Mutating a nanobody against a putative phage protein from Pectinatus

The target is a putative phage protein (predicted DNA packaging) from Pectinatus, or possibly one domain of it: MIVEITETKTYLRVDGDYDDALIKGLMLAGQEICLGILRVEESEADAKNEQLRTAIFYAVSYLYEHREEADHAALVRTLKALLSSIRKEAF

The starting nanobody, numbered sequentially along its chain: QVQLVESGGGLVQPGGSLRLSCAASGIRILMLEAGWYRQAPGKQRELVARSNIAGITDYADSVKGRFTISRDNDKSTVYLQMNSLKPEDTAVYYCNIDFLNYDDGEVSNSWGQGTQVTVSS

Computed backbone of the complex, before any changes:
Amino acid sequence: MIVEITETKTYLRVDGDYDDALIKGLMLAGQEICLGILRVEESEADAKNEQLRTAIFYAVSYLYEHREEADHAALVRTLKALLSSIRKEAF
Amino acid sequence: QVQLVESGGGLVQPGGSLRLSCAASGIRILMLEAGWYRQAPGKQRELVARSNIAGITDYADSVKGRFTISRDNDKSTVYLQMNSLKPEDTAVYYCNIDFLNYDDGEVSNSWGQGTQVTVSS
């Protein structure tokens, strides 16, 4: 997993462990979307790349706030913009 | 284009069970949200169950405890297990999937053609 739960919870401004299972699910979801946009497997991704990490945090935050009404097209458009600086996956 | 193929519908007695499947084919996709909807004659299409990419599910009140949505991301397939079926469950059941197309990086939505479920004695 590219991001870990403690830093993700800091990004979300979540205290305590009540939502840990939900947040872990969203971390996987956000990562899968970003890797899909980049067309890479996790093993091919640079886990230290700040733009990739920021995009994953954004996806997790968006899905956390919009669980029942997510606009996936809008989310992906934003993620493409956040990921555009990664040279090997220009979209 | 993505093709969604529903299967598993049919005629069943009250109290019976059916398992619906909706398989995506044609291109590689990531299912972002998948759901089952139904439409009885003369009625509006209604949400039955949906599951997002994080596994969060939402069910219509009329089916809670009886129906279970599940998905197999590796097979691009979503399922609906329907137990304790009642005559009011009679409808055409449609799947709907929001997906990321791995070939062009775009999000699309698609509906299946529908599968008939009939619950009667």

All structures here are predicted, and every statement about binding is computed from them rather than measured.

The first trial makes V107L in the nanobody's CDR3, where valine rests against target residues H72, A73 and V76. The mutation is predicted to be tolerated, with no gain, so the starting design remains the template. Leucine keeps only the A73 contact, and binder D98 loses its hydrogen bond to H72. A new salt bridge from binder R28 to target E41 may offset these losses.

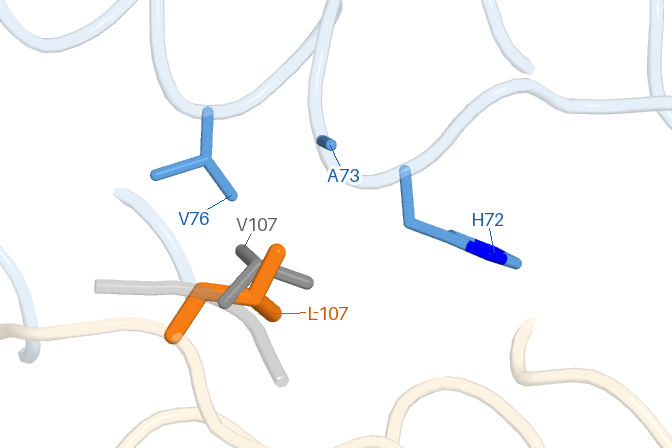
V107L beside target H72, A73 and V76, with the old side chain in gray, the new one in orange and target residues in blue. In every panel, a dashed line is a polar contact in that particular model; the discussion ignores those that don't recur across predictions.

G105S/V107L repeats that substitution and also replaces G105, whose backbone hydrogen-bonds to target K80. The pair ranks level with the template and is not kept. Serine retains that bond, touches target I37 and bonds to the backbone of G36 and I37, while leucine meets A73 and V76. Serine's extra hydrogen bonds may only repay the cost of shedding water.

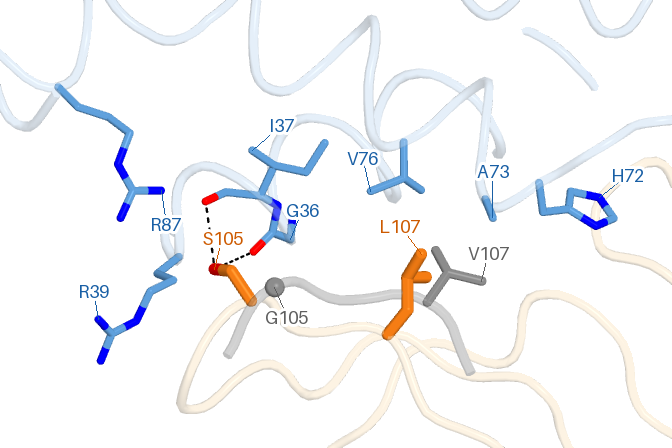
G105S/V107L with target G36, I37, H72, A73 and V76.

L30G/A54L changes a CDR1 leucine that lies against target E32 and I33, and a CDR2 alanine that touches target L26. It is predicted to impair binding severely. No reliable binding pose emerges, so there are no new contacts to interpret. Lost packing at position 30, added bulk at 54, or both could be responsible.

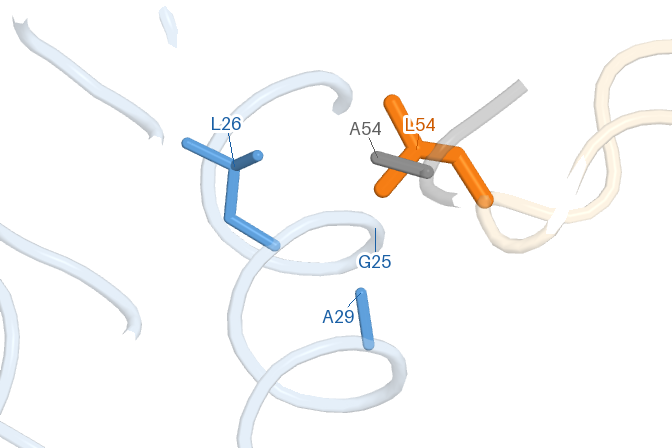
A54L with target G25, L26 and A29.

L30N alone puts a polar amide in place of the leucine next to target E32 and I33. This is computed to be unfavorable. Asparagine only grazes those residues, and binder L100 loses contact with target G36. Since the two side chains are fairly close in size, the result suggests that nonpolar character matters at position 30.

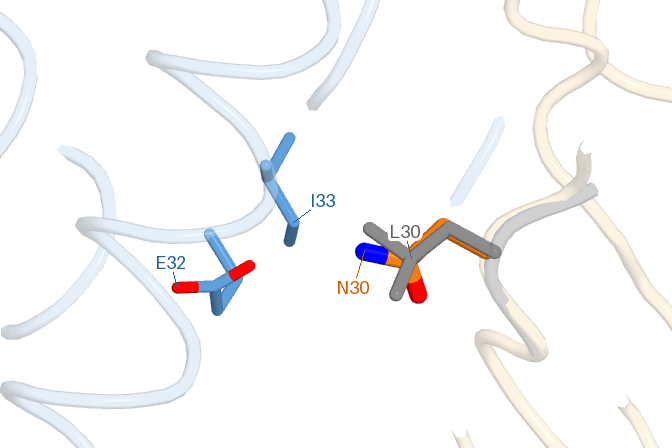
L30N with target E32 and I33.

In I53L/V107E, the original isoleucine touches target A29, and the valine covers H72, A73 and V76. The variant ranks lower. L53 adds a contact with target I33 and E107 still reaches A73 and V76, but the hydrogen bonds from binder D98 and G105 disappear. A charge on a largely nonpolar patch is a plausible cause, although neither mutation is tested alone.

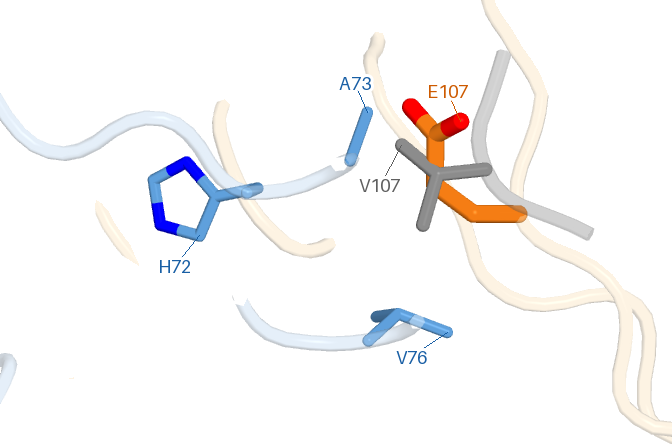
V107E with target H72, A73 and V76.

L30H/E106D replaces the leucine beside target E32 and I33 and shortens the glutamate that forms a salt bridge with target K80. The combination is predicted to be damaging. Aspartate preserves the bridge, whereas histidine touches E32 but not I33. Poorer cover of I33 would agree with L30N, though the shorter acid may also contribute.

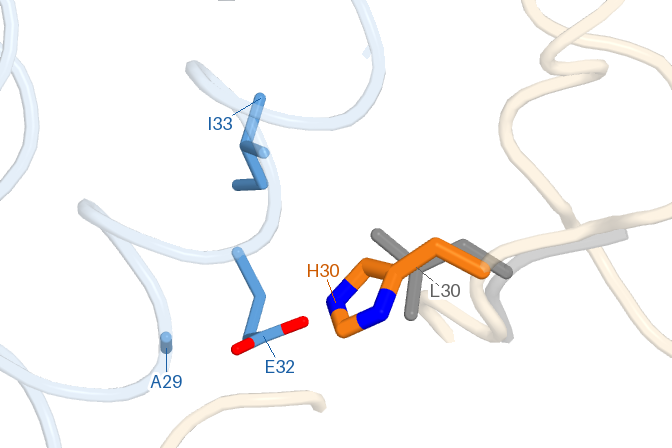
L30H with target A29, E32 and I33.

I29L/E106D pairs the same change opposite target K80 with a mutation of binder I29, which has no consistent target contact. It ranks below the template. L29 likewise makes no lasting contact and the salt bridge survives, but binder D98 no longer bonds to target H72. Two setbacks sharing E106D cast suspicion on the shorter side chain without isolating it.

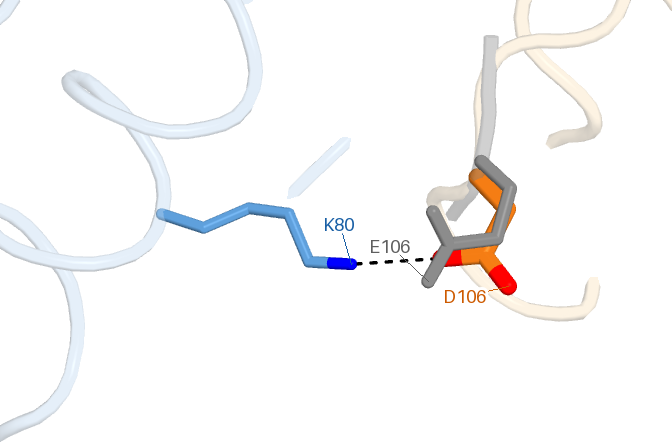
E106D with target K80.

D104E lengthens a CDR3 acid that only brushes target K80. The change is computed to be neutral, and the template stays. E104 gains a backbone hydrogen bond to target R39, and binder R28 pairs with target E41. That salt bridge has now appeared in both neutral and unfavorable variants, so it is a poor guide to the outcome.

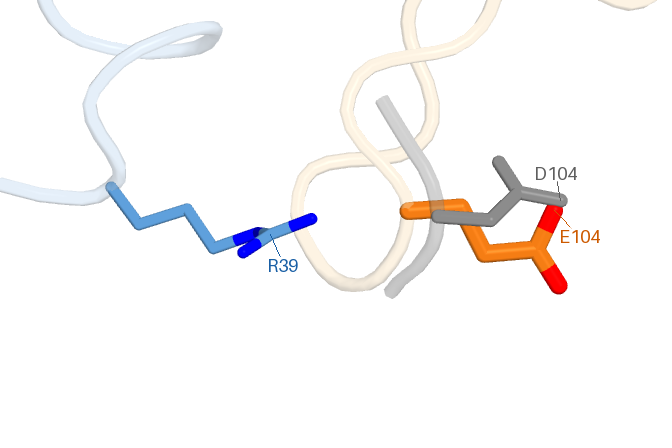
D104E with target R39.

G105V gives a side chain to the glycine whose backbone bonds to target K80. It is predicted to improve binding and becomes the new template. Valine keeps the hydrogen bond and nestles against target I37 and K80. A compact hydrophobic group probably fills space that glycine leaves empty, without the cost of burying a hydroxyl as serine would.

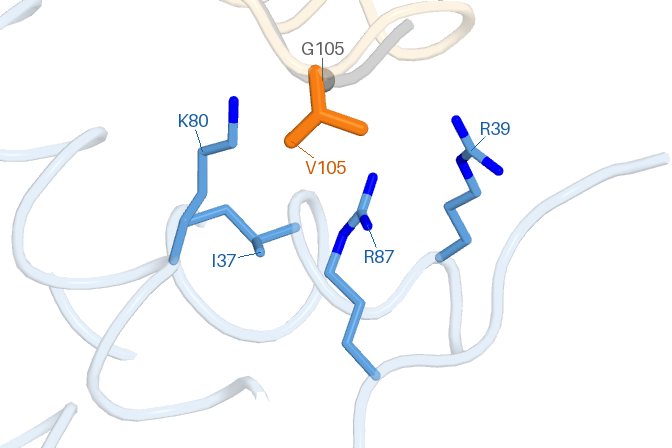
G105V with target I37, R39, K80 and R87.

L30D/E33S alters two CDR1 residues: the leucine against target E32 and I33, and a glutamate in marginal contact with target H72. The design ranks far lower, and its placement on the target is too uncertain to read. Aspartate would remove nonpolar packing and bring a negative charge near target E32, a likely penalty, but the share due to E33S is unknown.

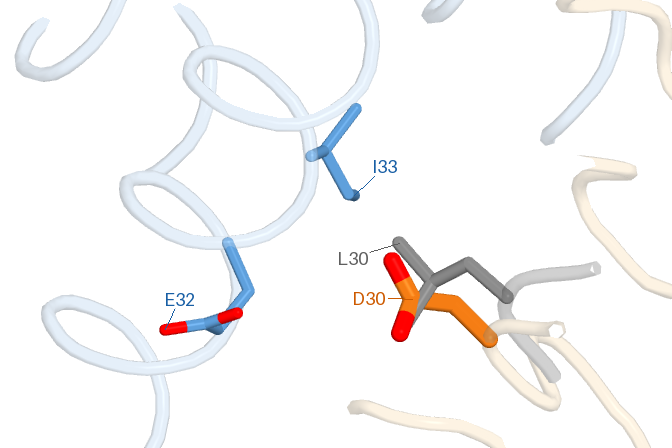
L30D with target E32 and I33.

D103H/V105W replaces an aspartate whose backbone bonds to target R39, along with the valine on target I37 and K80. Together they are computed to be unfavorable. Histidine hardly reaches R39. Tryptophan keeps the backbone bond to K80 but lies against G36 and R39 instead, which suggests that it is too large for the space valine occupies.

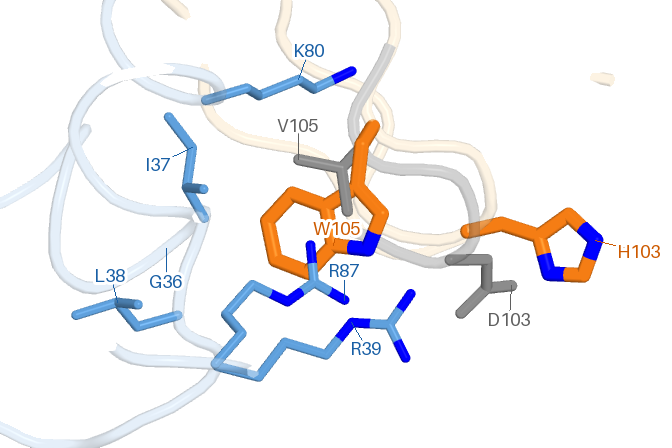
D103H/V105W with target G36, I37, R39 and K80.

D103Y/V107I changes the same aspartate at target R39 and the valine on target H72, A73 and V76. This pair is predicted to impair binding. Both new residues keep those contacts, so the local interactions do not explain the result. Farther away, binder L30, L32 and A54 lose contact with target E32, I33 and L26, respectively, perhaps because the nanobody sits a little differently.

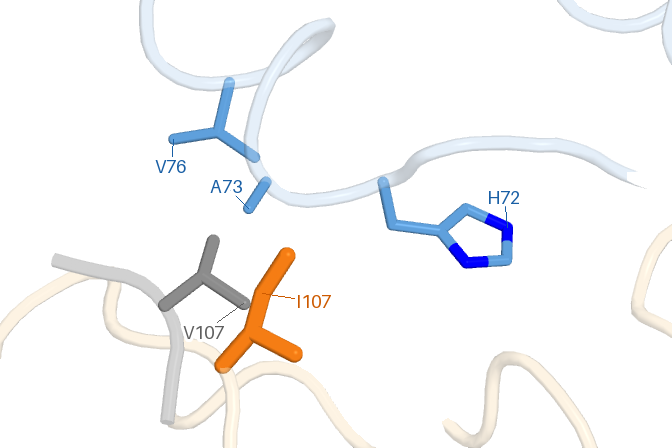
V107I with target H72, A73 and V76.

In D98E/Y102F, the original aspartate hydrogen-bonds to target H72, while the tyrosine lies on G36 and bonds through its backbone to R39. The pair is predicted to be advantageous, and both mutations enter the template. E98 now packs against H72 as well as bonding to it. F102 covers target E32 and G36 but gives up the R39 bond. Binder A54 trades target L26 for R67, and binder L100 trades G36 for I33. Longer reach at 98 or a better-seated ring at 102 could explain the gain.

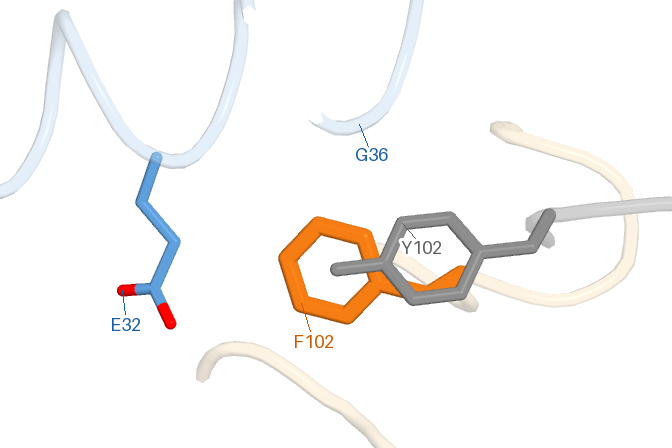
Y102F with target E32 and G36.

I56T/D58N acts on CDR2, where isoleucine leans on target R67 and E68 and aspartate has no regular partner. The variant ranks higher and takes over as the template. Threonine keeps the E68 contact and adds a hydrogen bond to the backbone of R67, so a small polar side chain seems to suit this target loop. N58 makes no stable contact, although removing a negative charge could help indirectly.

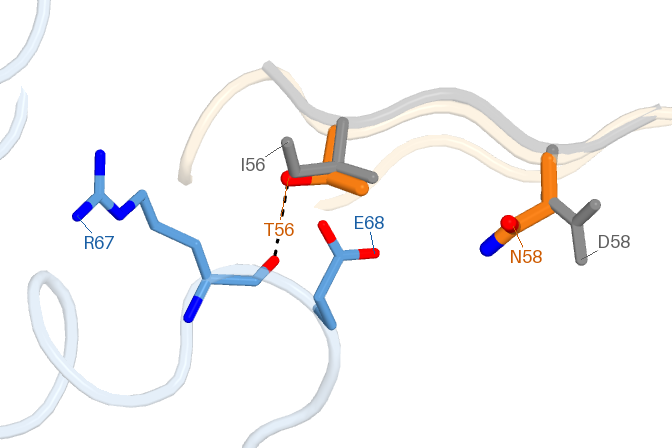
I56T/D58N with target R67 and E68.

V105E/V107R puts charges in place of two valines, the first now touching target G36, I37 and K80 and the second A73 and V76. The result is computed to be strongly unfavorable. The nanobody shifts: E105 moves onto target A73, V76 and R77 and forms a salt bridge with K80, R107 scarcely meets H72, and CDR2 loses its bonds to R67. The original site apparently cannot accommodate this charged pair.

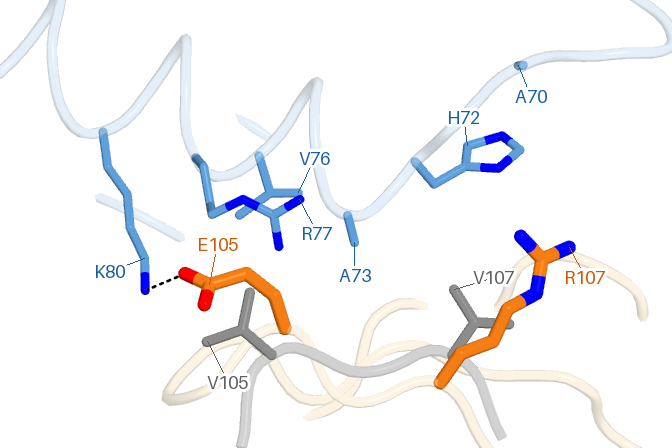
V105E/V107R with target H72, A73, V76, R77 and K80, the old binder overlaid on the new pose.

F102S/D103N removes the ring over target E32 and G36 and neutralizes the aspartate at target R39. The predictions rank it lower. Asparagine preserves the backbone bond, but serine only skims R39, and binder L100 and V105 lose contact with target I33 and G36, respectively. The missing ring is the likelier cause, since a helical glycine such as G36 leaves a flat surface for an aromatic group to cover.

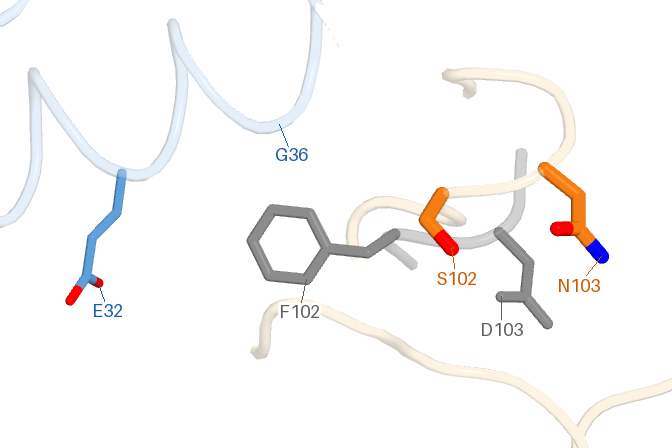
F102S/D103N with target E32 and G36.

E98G deletes the side chain that both touches and hydrogen-bonds to target H72. It is predicted to be tolerated, and the template keeps E98. Glycine makes no persistent contact, while binder R50 gains a possibly compensating bond to the backbone of target E68. The glutamate therefore looks dispensable, which hints that Y102F matters more in the earlier D98E/Y102F pair.

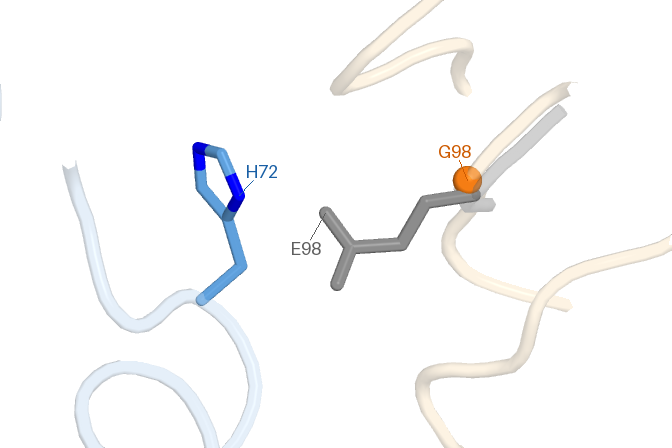
E98G with target H72.

T56I/E98D restores two starting residues, replacing the threonine at target R67 and E68 and the glutamate at target H72. The reversal is predicted to be damaging. Isoleucine touches both loop residues but cannot supply threonine's hydrogen bond, and aspartate has no dependable contact. Because position 98 tolerates even glycine, losing threonine is the more probable cause.

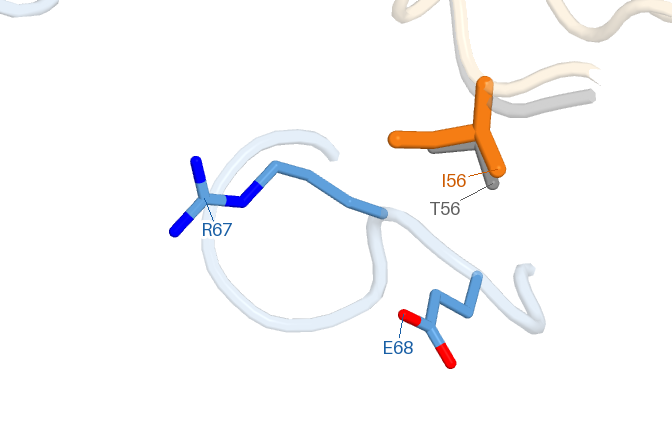
T56I with target R67 and E68.

A54L/V105E enlarges the alanine beside target R67 and places an acid where valine meets target G36, I37 and K80. It ranks far below the template. L54 reaches target L26, while binder T56 loses its hold on R67 and E68. E105 forms salt bridges with target R39 and R87 but leaves G36 and I37. The new charge pairs seem unable to repay these losses. Each mutation also appears in another strongly unfavorable pair, so neither can be blamed alone.

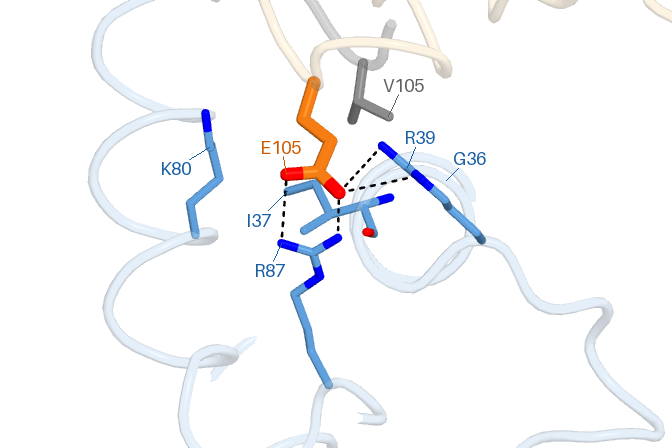
V105E with target G36, I37, R39, K80 and R87.

The best design carries I56T/D58N/D98E/Y102F/G105V. It ranks far higher than the starting nanobody, and its interface is predicted with confidence.

Its sequence is: QVQLVESGGGLVQPGGSLRLSCAASGIRILMLEAGWYRQAPGKQRELVARSNIAGTTNYADSVKGRFTISRDNDKSTVYLQMNSLKPEDTAVYYCNIEFLNFDDVEVSNSWGQGTQVTVSS

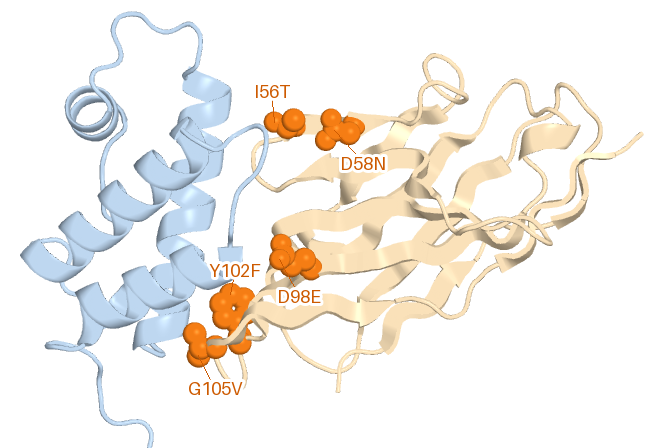
The final complex, with the target in pale blue, the binder in pale orange and side chains that differ from the start as orange spheres.

Against this target, the predictions favor nonpolar cover of the helical surface formed by A29, I33, G36, I37, A73 and V76. The binder supplies it with leucines at 30 and 100, isoleucine at 53, an aromatic ring at 102 and compact hydrophobic residues at 105 and 107. Single mutations support L30 and V105 most directly. Around this patch, the favored design has a small hydrogen-bonding residue at 56 for the backbone of target R67, an aspartate at 103 whose backbone meets target R39, and a glutamate at 106 for target K80, although these preferences rest on paired mutations. Binder E98 engages target H72 but appears optional.

The predictions argue against polar residues or glycine at binder position 30, charges at 105 or 107, and removal of the ring at 102. Designs with leucine at 54, tryptophan at 105 or aspartate at 106 also rank lower, always alongside another mutation. An extra salt bridge is not enough to expect better binding, especially when it comes at the expense of nonpolar packing.